User: The target is a HicA family toxin from a type II toxin-antitoxin system of Acinetobacter baumannii.

Target sequence: MRQLSKNKVINKLANELIDQYGWTLRPKRNSPHNVIVDPNTHYSYPIPHSPSCWRAEKNWVAGIRKIMRGVRP

Starting antibody Fv: VH: EVKLVESGGGLVKPGGSLKLSCTASGITFSDYAMSWVRQIPEKRLEWVASISRSGKTYYPDSVKGRFTISRDNVRNILYLQMSSLRSEDTALYYCARLPHLDYWGQGTLVTVSS VL: DIVMTQAAFSNPVTLGTSASISCRSTKSVSESDLFNFIYWYLQKPGQSPQLLIYQFSNRASGVPDRFSSSGSGTDFTLRISRVEAEDVGVYYCAQRYGSSFTFGGGTKLEIK

Here is the predicted structure of the unmutated complex.
């Protein structure tokens, strides 16, 4: 499992999206974040490496849920 | 033009073994998680096994320990090795593409009978 | 374990009118679980199942917008506006939880 985030919940979910849900990883090279892309909507979403609070986790999950329902986050 | 074709079904006695194959074309097979789903004729659909892109495998309790899903990403073939077969395993077996089961084959019939 | 329950037959519908197909789960399909989803499939006579709706409300490629899904918690509905003869078949709901799929028993759409 890649380490995409220090937050364990975000890291587990991002890896699951890539491994089982067909999301693609756009690695950070010259940008501040790794980005994952939903294959159905083509929406992209940054993965926070070191989120500072527990609300960041909840907000990230909510954005993923919107994308998976076809809504722009 | 995605095409999934199952094979290897047949008649087997209880306690026997059978290996199913599913050949995939029209897709980059290694990019997709894959699944086996079975259907008792004109009745319920039941998920049987899944394999992720990285090769992680998942099974419901009803087949765990008896069935093994595997994949050959070079030949674009999905397999289901079935052992310790029971009469309740009688069904039409489909392979289907994850994450949404959006493409299915025609199915291959497995009959477990004395 | 979750059970997905569907009536075996819909109320018969006249071509061109709307139909609704209900699906009920024994456990709430919780919004707090990211990988907990409702799907809908159609199996036309003699064919393999085909995807209609994925992840609650997304229509699959090629599915017309007269198909829609609604519901939350334990109650989910597939609505078909302007039913056509080609819509005949058995409709299955399914819950995906992580790697697991659990299918309903199917509802046969009947035309008057």
């Amino acid at each position: 499992m890649r380490q995409l985030s220090k937050n364990k919940v975000i890291n587990k979910l991002a890896n699951e999206l890539i491994d089982q849900y067909g999301w693609t990883l756009r690695p950070k090279r010259n940008s501040p974040h790794n980005v994952i892309v939903d294959p159905n909507t083509h929406y992209s979403y940054p993965i926070p490496h070191s989120p500072s609070c527990w609300r960041a986790e909840k907000n990230w999950v909510a954005g993923i849920r919107k994308i998976m329902r076809g809504v722009r986050p | 033009e995605v095409k999934l074709v199952e094979s290897g079904g047949g008649l087997v006695k209880p306690g026997g073994s059978l290996k199913l194959s599913c050949t995939a074309s029209g897709i980059t097979f290694s990019d997709y998680a894959m699944s086996w789903v079975r259907q008792i004729p004109e009745k319920r659909l039941e998920w049987v096994a899944s394999i992720s892109r990285s090769g992680k495998t998942y099974y419901p309790d009803s087949v765990k320990g008896r069935f093994t899903i595997s994949r050959d990403n070079v030949r674009n073939i999905l397999y289901l090795q079935m052992s310790s077969l029971r009469s309740e395993d009688t069904a039409l077996y489909y392979c289907a593409r994850l994450p949404h089961l959006d493409y299915w084959g025609q199915g291959t019939l497995v009959t477990v009978s004395s | 374990d979750i059970v997905m329950t569907q009536a075996a037959f819909s109320n018969p519908v006249t071509l061109g009118t709307s139909a609704s197909i209900s699906c009920r789960s024994t456990k709430s399909v919780s919004e707090s679980d990211l990988f907990n989803f409702i799907y809908w499939y159609l199996q036309k006579p003699g064919q393999s199942p085909q995807l209609l709706i994925y992840q609650f409300s997304n229509r699959a490629s090629g599915v017309p917008d007269r198909f829609s899904s609604s519901g939350s918690g334990t109650d989910f509905t597939l609505r078909i506006s302007r039913v056509e003869a080609e819509d005949v078949g058995v409709y299955y709901c399914a819950q995906r939880y992580g790697s697991s799929f659990t299918f309903g028993g199917g509802t046969k759409l009947e035309i008057k």

How does this design sit?

Reply: The structures are models, and the binding effects are predicted from them, not measured. Numbering is sequential along each chain; antibody residues are marked VH or VL, and all others are the target's.

In CDR-H2, VH Ser52, Arg53 and Ser54 hydrogen-bond to Asp19. In CDR-L1, VL Leu34, Phe35 and Phe37 cover a hydrophobic patch including Leu13, Tyr21 and Met68, while VL Glu31 pairs with Arg69. CDR-L2 lies against Met68 and Arg69, and CDR-L3 meets Tyr21.

User: What does the first step, VL Asp33 to Glu, do?

Reply: It is predicted to strengthen binding. Neither side chain holds a steady target contact, so the cause is unclear, though VH Ser52 gains packing on Asp19 and VL Phe56 on Met68. This becomes the parent, the best design so far, on which the next step builds.

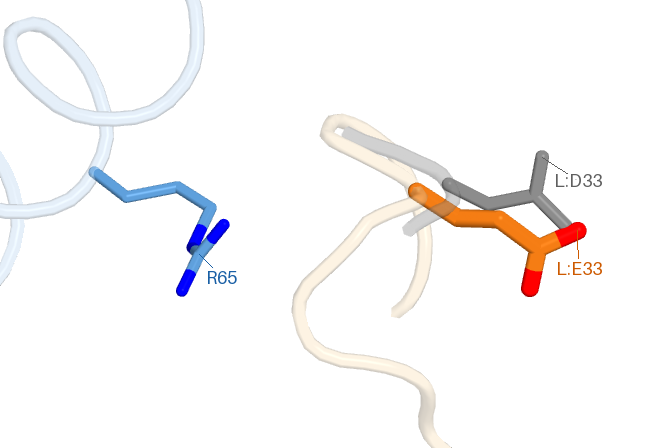
VL Asp33 to Glu with Arg65, showing the old side chain in gray, the new in orange and target residues in blue. Dashes in these pictures mark polar contacts in a single prediction; a bond that most other predictions lack is treated as absent in the text.

User: Next come VH Arg53 to Lys, VL Leu34 to Phe and VL Phe56 to Leu.

Reply: Together they are predicted to weaken binding. The lysine keeps the arginine's contacts, but VL Phe34 trades Met68 for Leu13, and VL Leu56 loses Met68 and Arg69. Poorer coverage of Met68 may contribute.

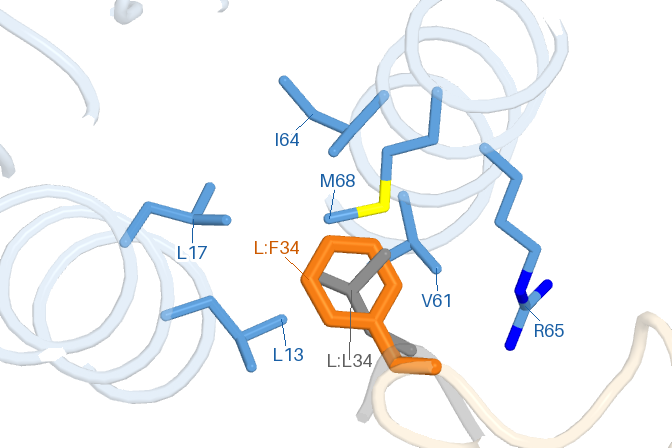
VL Leu34 to Phe with Leu13, Leu17, Val61, Ile64, Arg65 and Met68.

User: VH Ser54 to Pro with VL Phe35 to Arg?

Reply: The pair is predicted to weaken binding greatly. Proline has neither a hydroxyl nor a backbone NH, and this position's hydrogen bonds to Asp19 vanish. VL Arg35 gains a salt bridge to Glu16 but gives up packing on Leu17 and Tyr21. Either substitution could be costly.

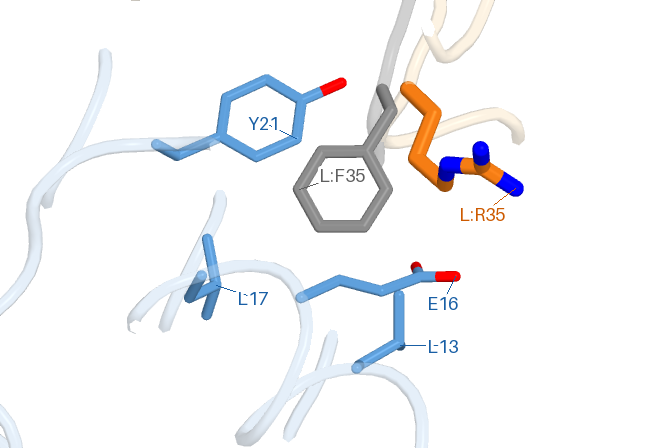
VL Phe35 to Arg with Leu13, Glu16, Leu17 and Tyr21.

User: What about VH Lys56 to Phe, VL Phe56 to Tyr and VL Gly98 to Tyr?

Reply: Predicted binding weakens sharply. VL Tyr98 adds packing on Glu16, but VL Tyr56 loses Met68. VH position 56 only grazes Asp19 either way, yet neighbouring hydrogen bonds to that aspartate disappear.

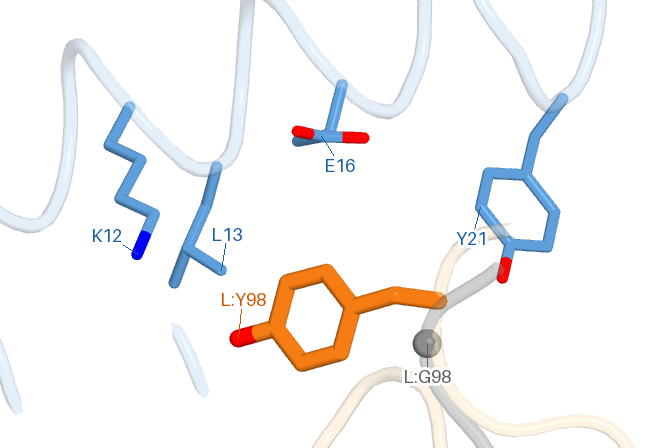
VL Gly98 to Tyr with Lys12, Leu13, Glu16 and Tyr21.

User: And VL Glu31 to Asp with VL Gly98 to Asn?

Reply: These are predicted to strengthen binding, and both carry forward. The parent's glutamate forms a salt bridge with Arg65; the shorter aspartate pairs with both Arg65 and Arg69, a plausible benefit. VL Asn98 keeps the backbone hydrogen bond to Tyr21. Their separate effects are unknown.

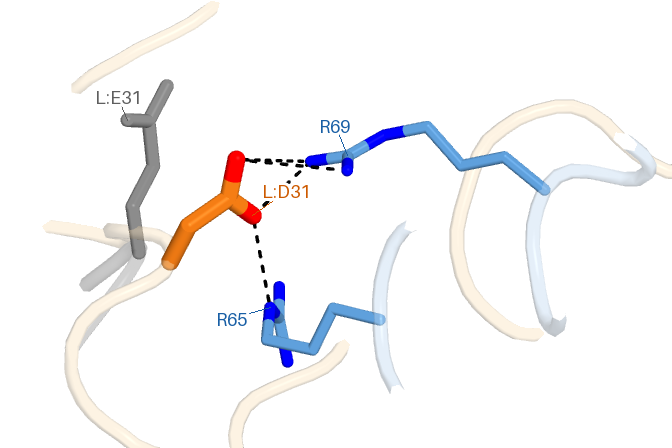
VL Glu31 to Asp with Arg65 and Arg69.

User: What does VH Arg53 to Lys do alone?

Reply: Predicted binding is essentially unchanged, so the parent stays. Lysine preserves the hydrogen bond to the Ile18 backbone and the contacts with Asp19, suggesting either long, positive side chain serves.

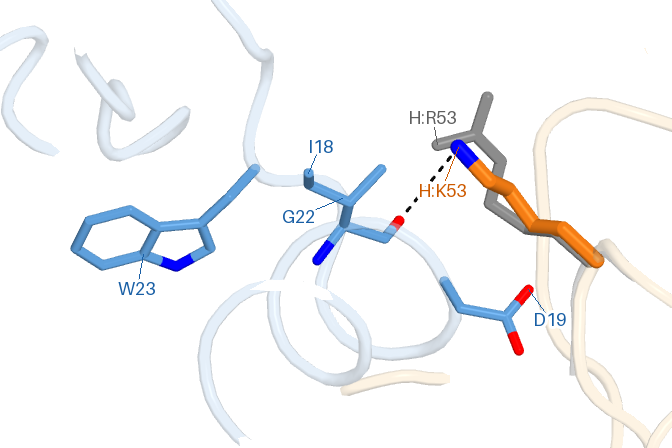
VH Arg53 to Lys with Ile18, Asp19, Gly22 and Trp23.

User: VL Asp31 to Tyr with VL Leu34 to Ile?

Reply: This step is predicted to weaken binding. Tyrosine packs on Arg69 but, being uncharged, forfeits the salt bridges. Isoleucine, branched closer to the backbone, loses Leu17.

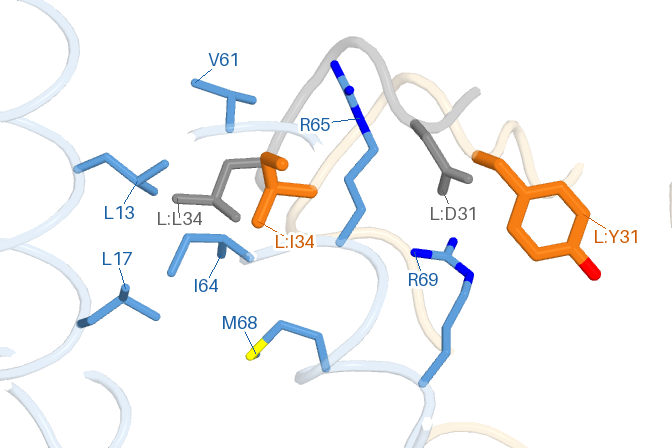
VL Leu34 to Ile and VL Asp31 to Tyr with Leu13, Leu17, Val61, Ile64, Arg65, Met68 and Arg69.

User: How about VL Ser30 to Val, Phe37 to Tyr and Ser99 to Thr?

Reply: Weaker binding is predicted. VL Tyr37 keeps Met68 but leaves Tyr21, and VL Thr99 loses the serine's hydrogen bond to Gln20. VL position 30 hardly reaches Arg65 in either form. No one substitution can be singled out.

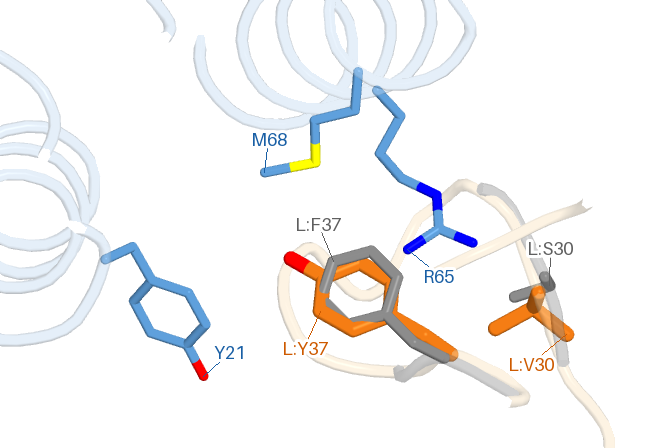
VL Phe37 to Tyr and VL Ser30 to Val with Tyr21, Arg65 and Met68.

User: VH Phe29 to Ile, VL Phe37 to Leu and VL Gln55 to Arg?

Reply: The combination is predicted to strengthen binding and becomes the parent. Where glutamine only brushes Asn40 and Met68, the longer, positive VL Arg55 forms a salt bridge with Asp38, packs on Met68 and hydrogen-bonds to its backbone. That is a plausible source of the gain, though it is not isolated. VL Leu37 keeps Met68 but loses Tyr21, and VH position 29, in CDR-H1, has no steady contact. Elsewhere, VL Asp31 loses its salt bridge to Arg69.

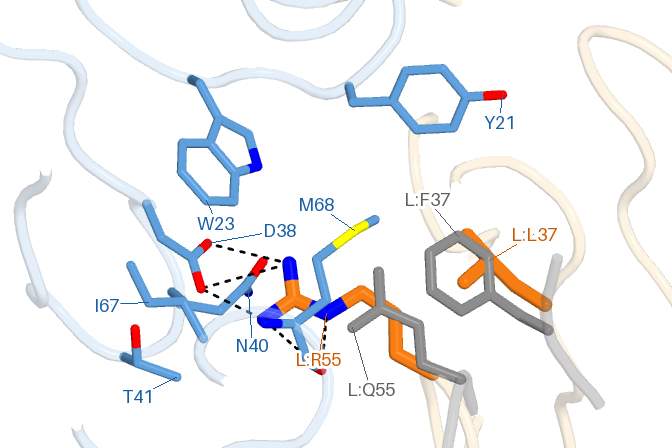
VL Gln55 to Arg and VL Phe37 to Leu with Tyr21, Trp23, Asp38, Asn40, Thr41, Ile67 and Met68.

User: Next are VH Arg53 to Ile, VL Asp31 to Tyr and VL Asn58 to Trp.

Reply: They are predicted to weaken binding substantially. Isoleucine cannot replace arginine's hydrogen bonds to the Ile18 and Trp23 backbones. VL Trp58 swaps hydrogen bonds to the Met68 and Gly70 backbones for packing on Thr41 and Gly70, and VL Tyr31 leaves Arg65 for Arg69. Added packing apparently fails to repay the lost polar contacts.

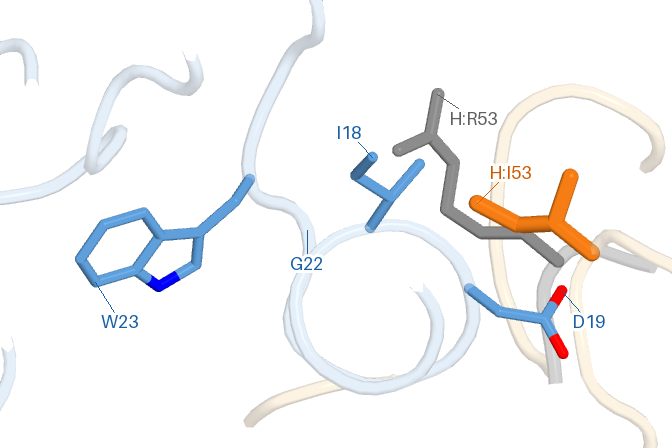
VH Arg53 to Ile with Ile18, Asp19, Gly22 and Trp23.

User: VH Lys56 to Ser with VL Asn98 to Met?

Reply: Predicted binding becomes much weaker. VL Met98 retains the backbone bond to Tyr21, but VH Ser56 loses the lysine's light touch on Asp19, and CDR-H2 again sheds hydrogen bonds there. The lysine may support that loop's grip, although both steps replacing it also alter VL position 98.

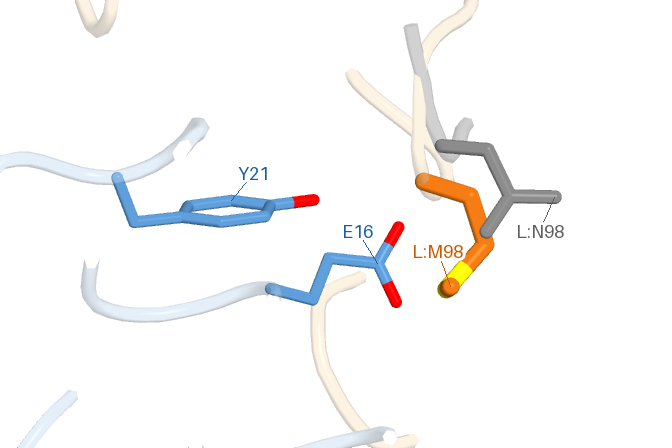
VL Asn98 to Met with Glu16 and Tyr21.

User: What about VL Leu34 to Phe by itself?

Reply: This substitution is predicted to weaken binding considerably. The ring keeps Leu13, Ile64 and Arg65 but loses Met68, and VL Asn58 loses its bonds to the Met68 and Gly70 backbones. The patch seems to favor leucine's shape over greater bulk.

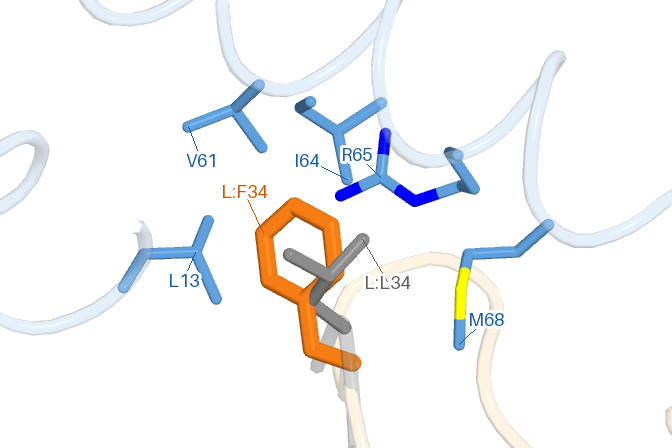
VL Leu34 to Phe with Leu13, Val61, Ile64, Arg65 and Met68.

User: And VL Phe56 to Glu?

Reply: The prediction is about level with the parent, which is retained. Packing on Arg69 gives way to salt bridges with Arg65 and Arg69, while VL Leu37 loses Met68. The gains and losses may cancel.

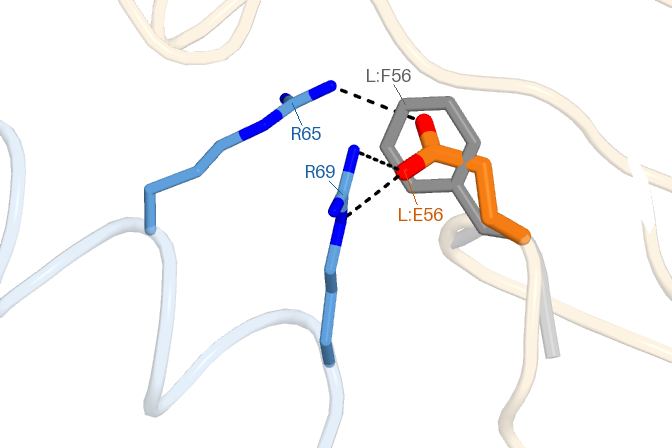
VL Phe56 to Glu with Arg65 and Arg69.

User: VL Asp31 to Asn, Phe56 to Met and Ser99 to Asn?

Reply: The model predicts weaker binding. VL Met56 still packs on Arg69, and VL Asn99 still bonds to Gln20. VL Asn31 loses packing on Arg65 and removes a negative charge near the arginines, which may matter. VL Arg96 also loses its bond to Gln20.

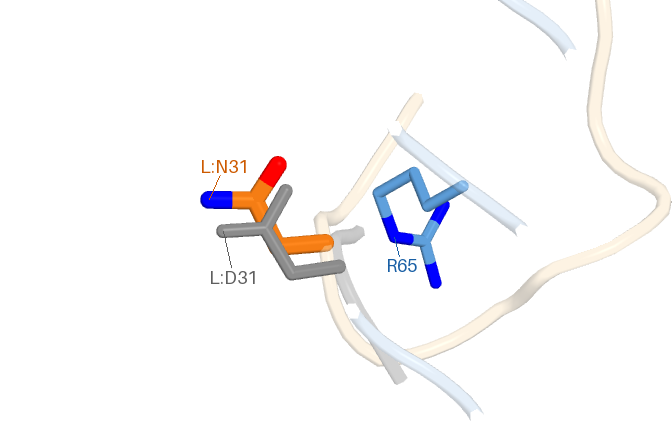
VL Asp31 to Asn with Arg65.

User: VL Val29 to Tyr with VL Arg96 to Leu?

Reply: These are predicted to weaken binding. Tyrosine packs on and hydrogen-bonds to Arg69, which valine scarcely reaches. Leucine still packs on Tyr21 but cannot supply arginine's hydrogen bonds to Gln20 and Tyr21, possibly the larger effect.

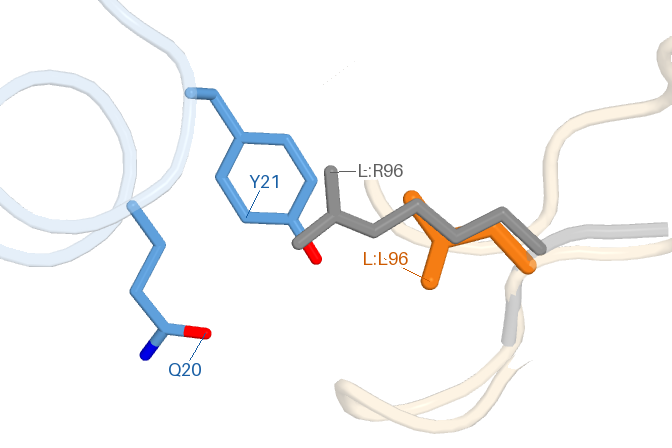
VL Arg96 to Leu with Gln20 and Tyr21.

User: How do VH Ser52 to Lys, VL Phe35 to Ile and VL Phe56 to Gln fare?

Reply: They are predicted to weaken binding severely. Despite its positive charge, VH Lys52 leaves Asp19 for Gln20, and VH Arg53 loses Asp19 too, suggesting that fit matters more than charge here. VL Ile35 loses Glu16, and VL Gln56 only skims Arg69.

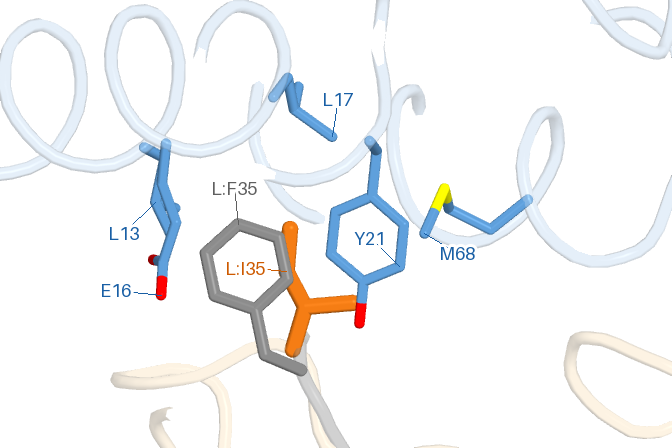
VL Phe35 to Ile with Leu13, Glu16, Leu17, Tyr21 and Met68.

User: What does VL Leu37 to Ala do?

Reply: It is predicted to weaken binding greatly. Alanine seems too short to reach Met68, probably leaving a gap, and VL Arg96 loses its hydrogen bond to Gln20.

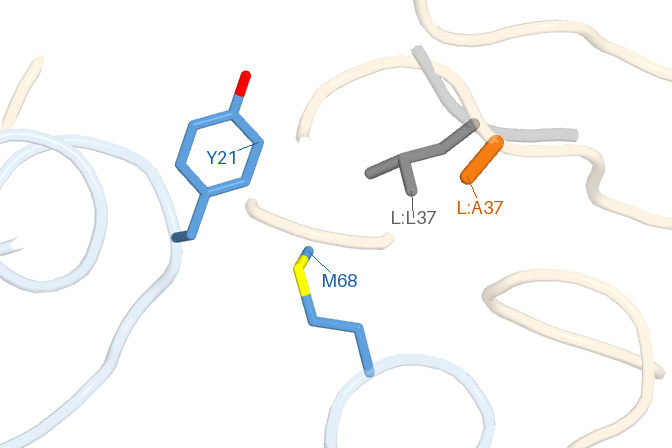
VL Leu37 to Ala with Tyr21 and Met68.

User: Which design is best overall?

Reply: The parent from step nine, with a confidently modelled interface and much stronger predicted binding than the start. It carries VH Phe29 to Ile, plus VL Glu31 to Asp, Asp33 to Glu, Phe37 to Leu, Gln55 to Arg and Gly98 to Asn.

Final sequence: VH: EVKLVESGGGLVKPGGSLKLSCTASGITISDYAMSWVRQIPEKRLEWVASISRSGKTYYPDSVKGRFTISRDNVRNILYLQMSSLRSEDTALYYCARLPHLDYWGQGTLVTVSS VL: DIVMTQAAFSNPVTLGTSASISCRSTKSVSDSELFNLIYWYLQKPGQSPQLLIYRFSNRASGVPDRFSSSGSGTDFTLRISRVEAEDVGVYYCAQRYNSSFTFGGGTKLEIK

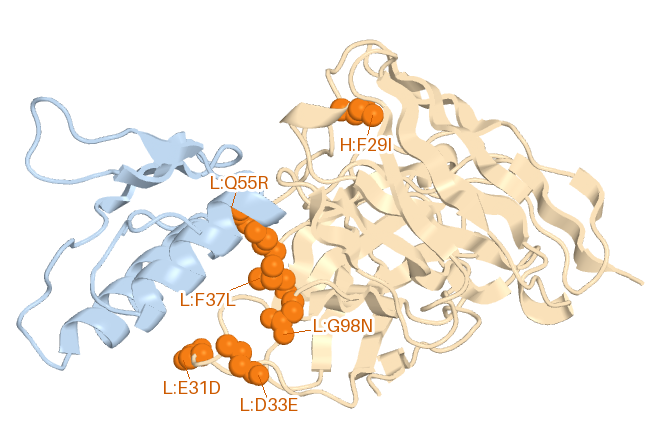
The whole final complex, with the target pale blue, the binder pale orange and side chains that differ from the start as orange spheres.

User: What does this target want from a binder?

Reply: The predictions favor hydrophobic side chains fitted to the Leu13, Tyr21 and Met68 patch: VL Leu34, Phe35 and Leu37. Around Asp19 they favor small hydrogen-bonding VH Ser52 and Ser54, arginine or lysine at VH 53, and possibly VH Lys56.

At the edges, they favor VL Arg55 facing Asp38, VL Asp31 near Arg65, and phenylalanine or glutamate at VL 56 beside Arg69. VL Asn58 supplies hydrogen bonds to the target's backbone, and VL Arg96 to Gln20 and Tyr21.

The clearest things to avoid are phenylalanine at VL 34 and alanine at VL 37, each tested alone. Combined steps also argue, less directly, against disturbing the loop around Asp19, removing the charge at VL 31, or trading hydrogen bonds for hydrophobic packing.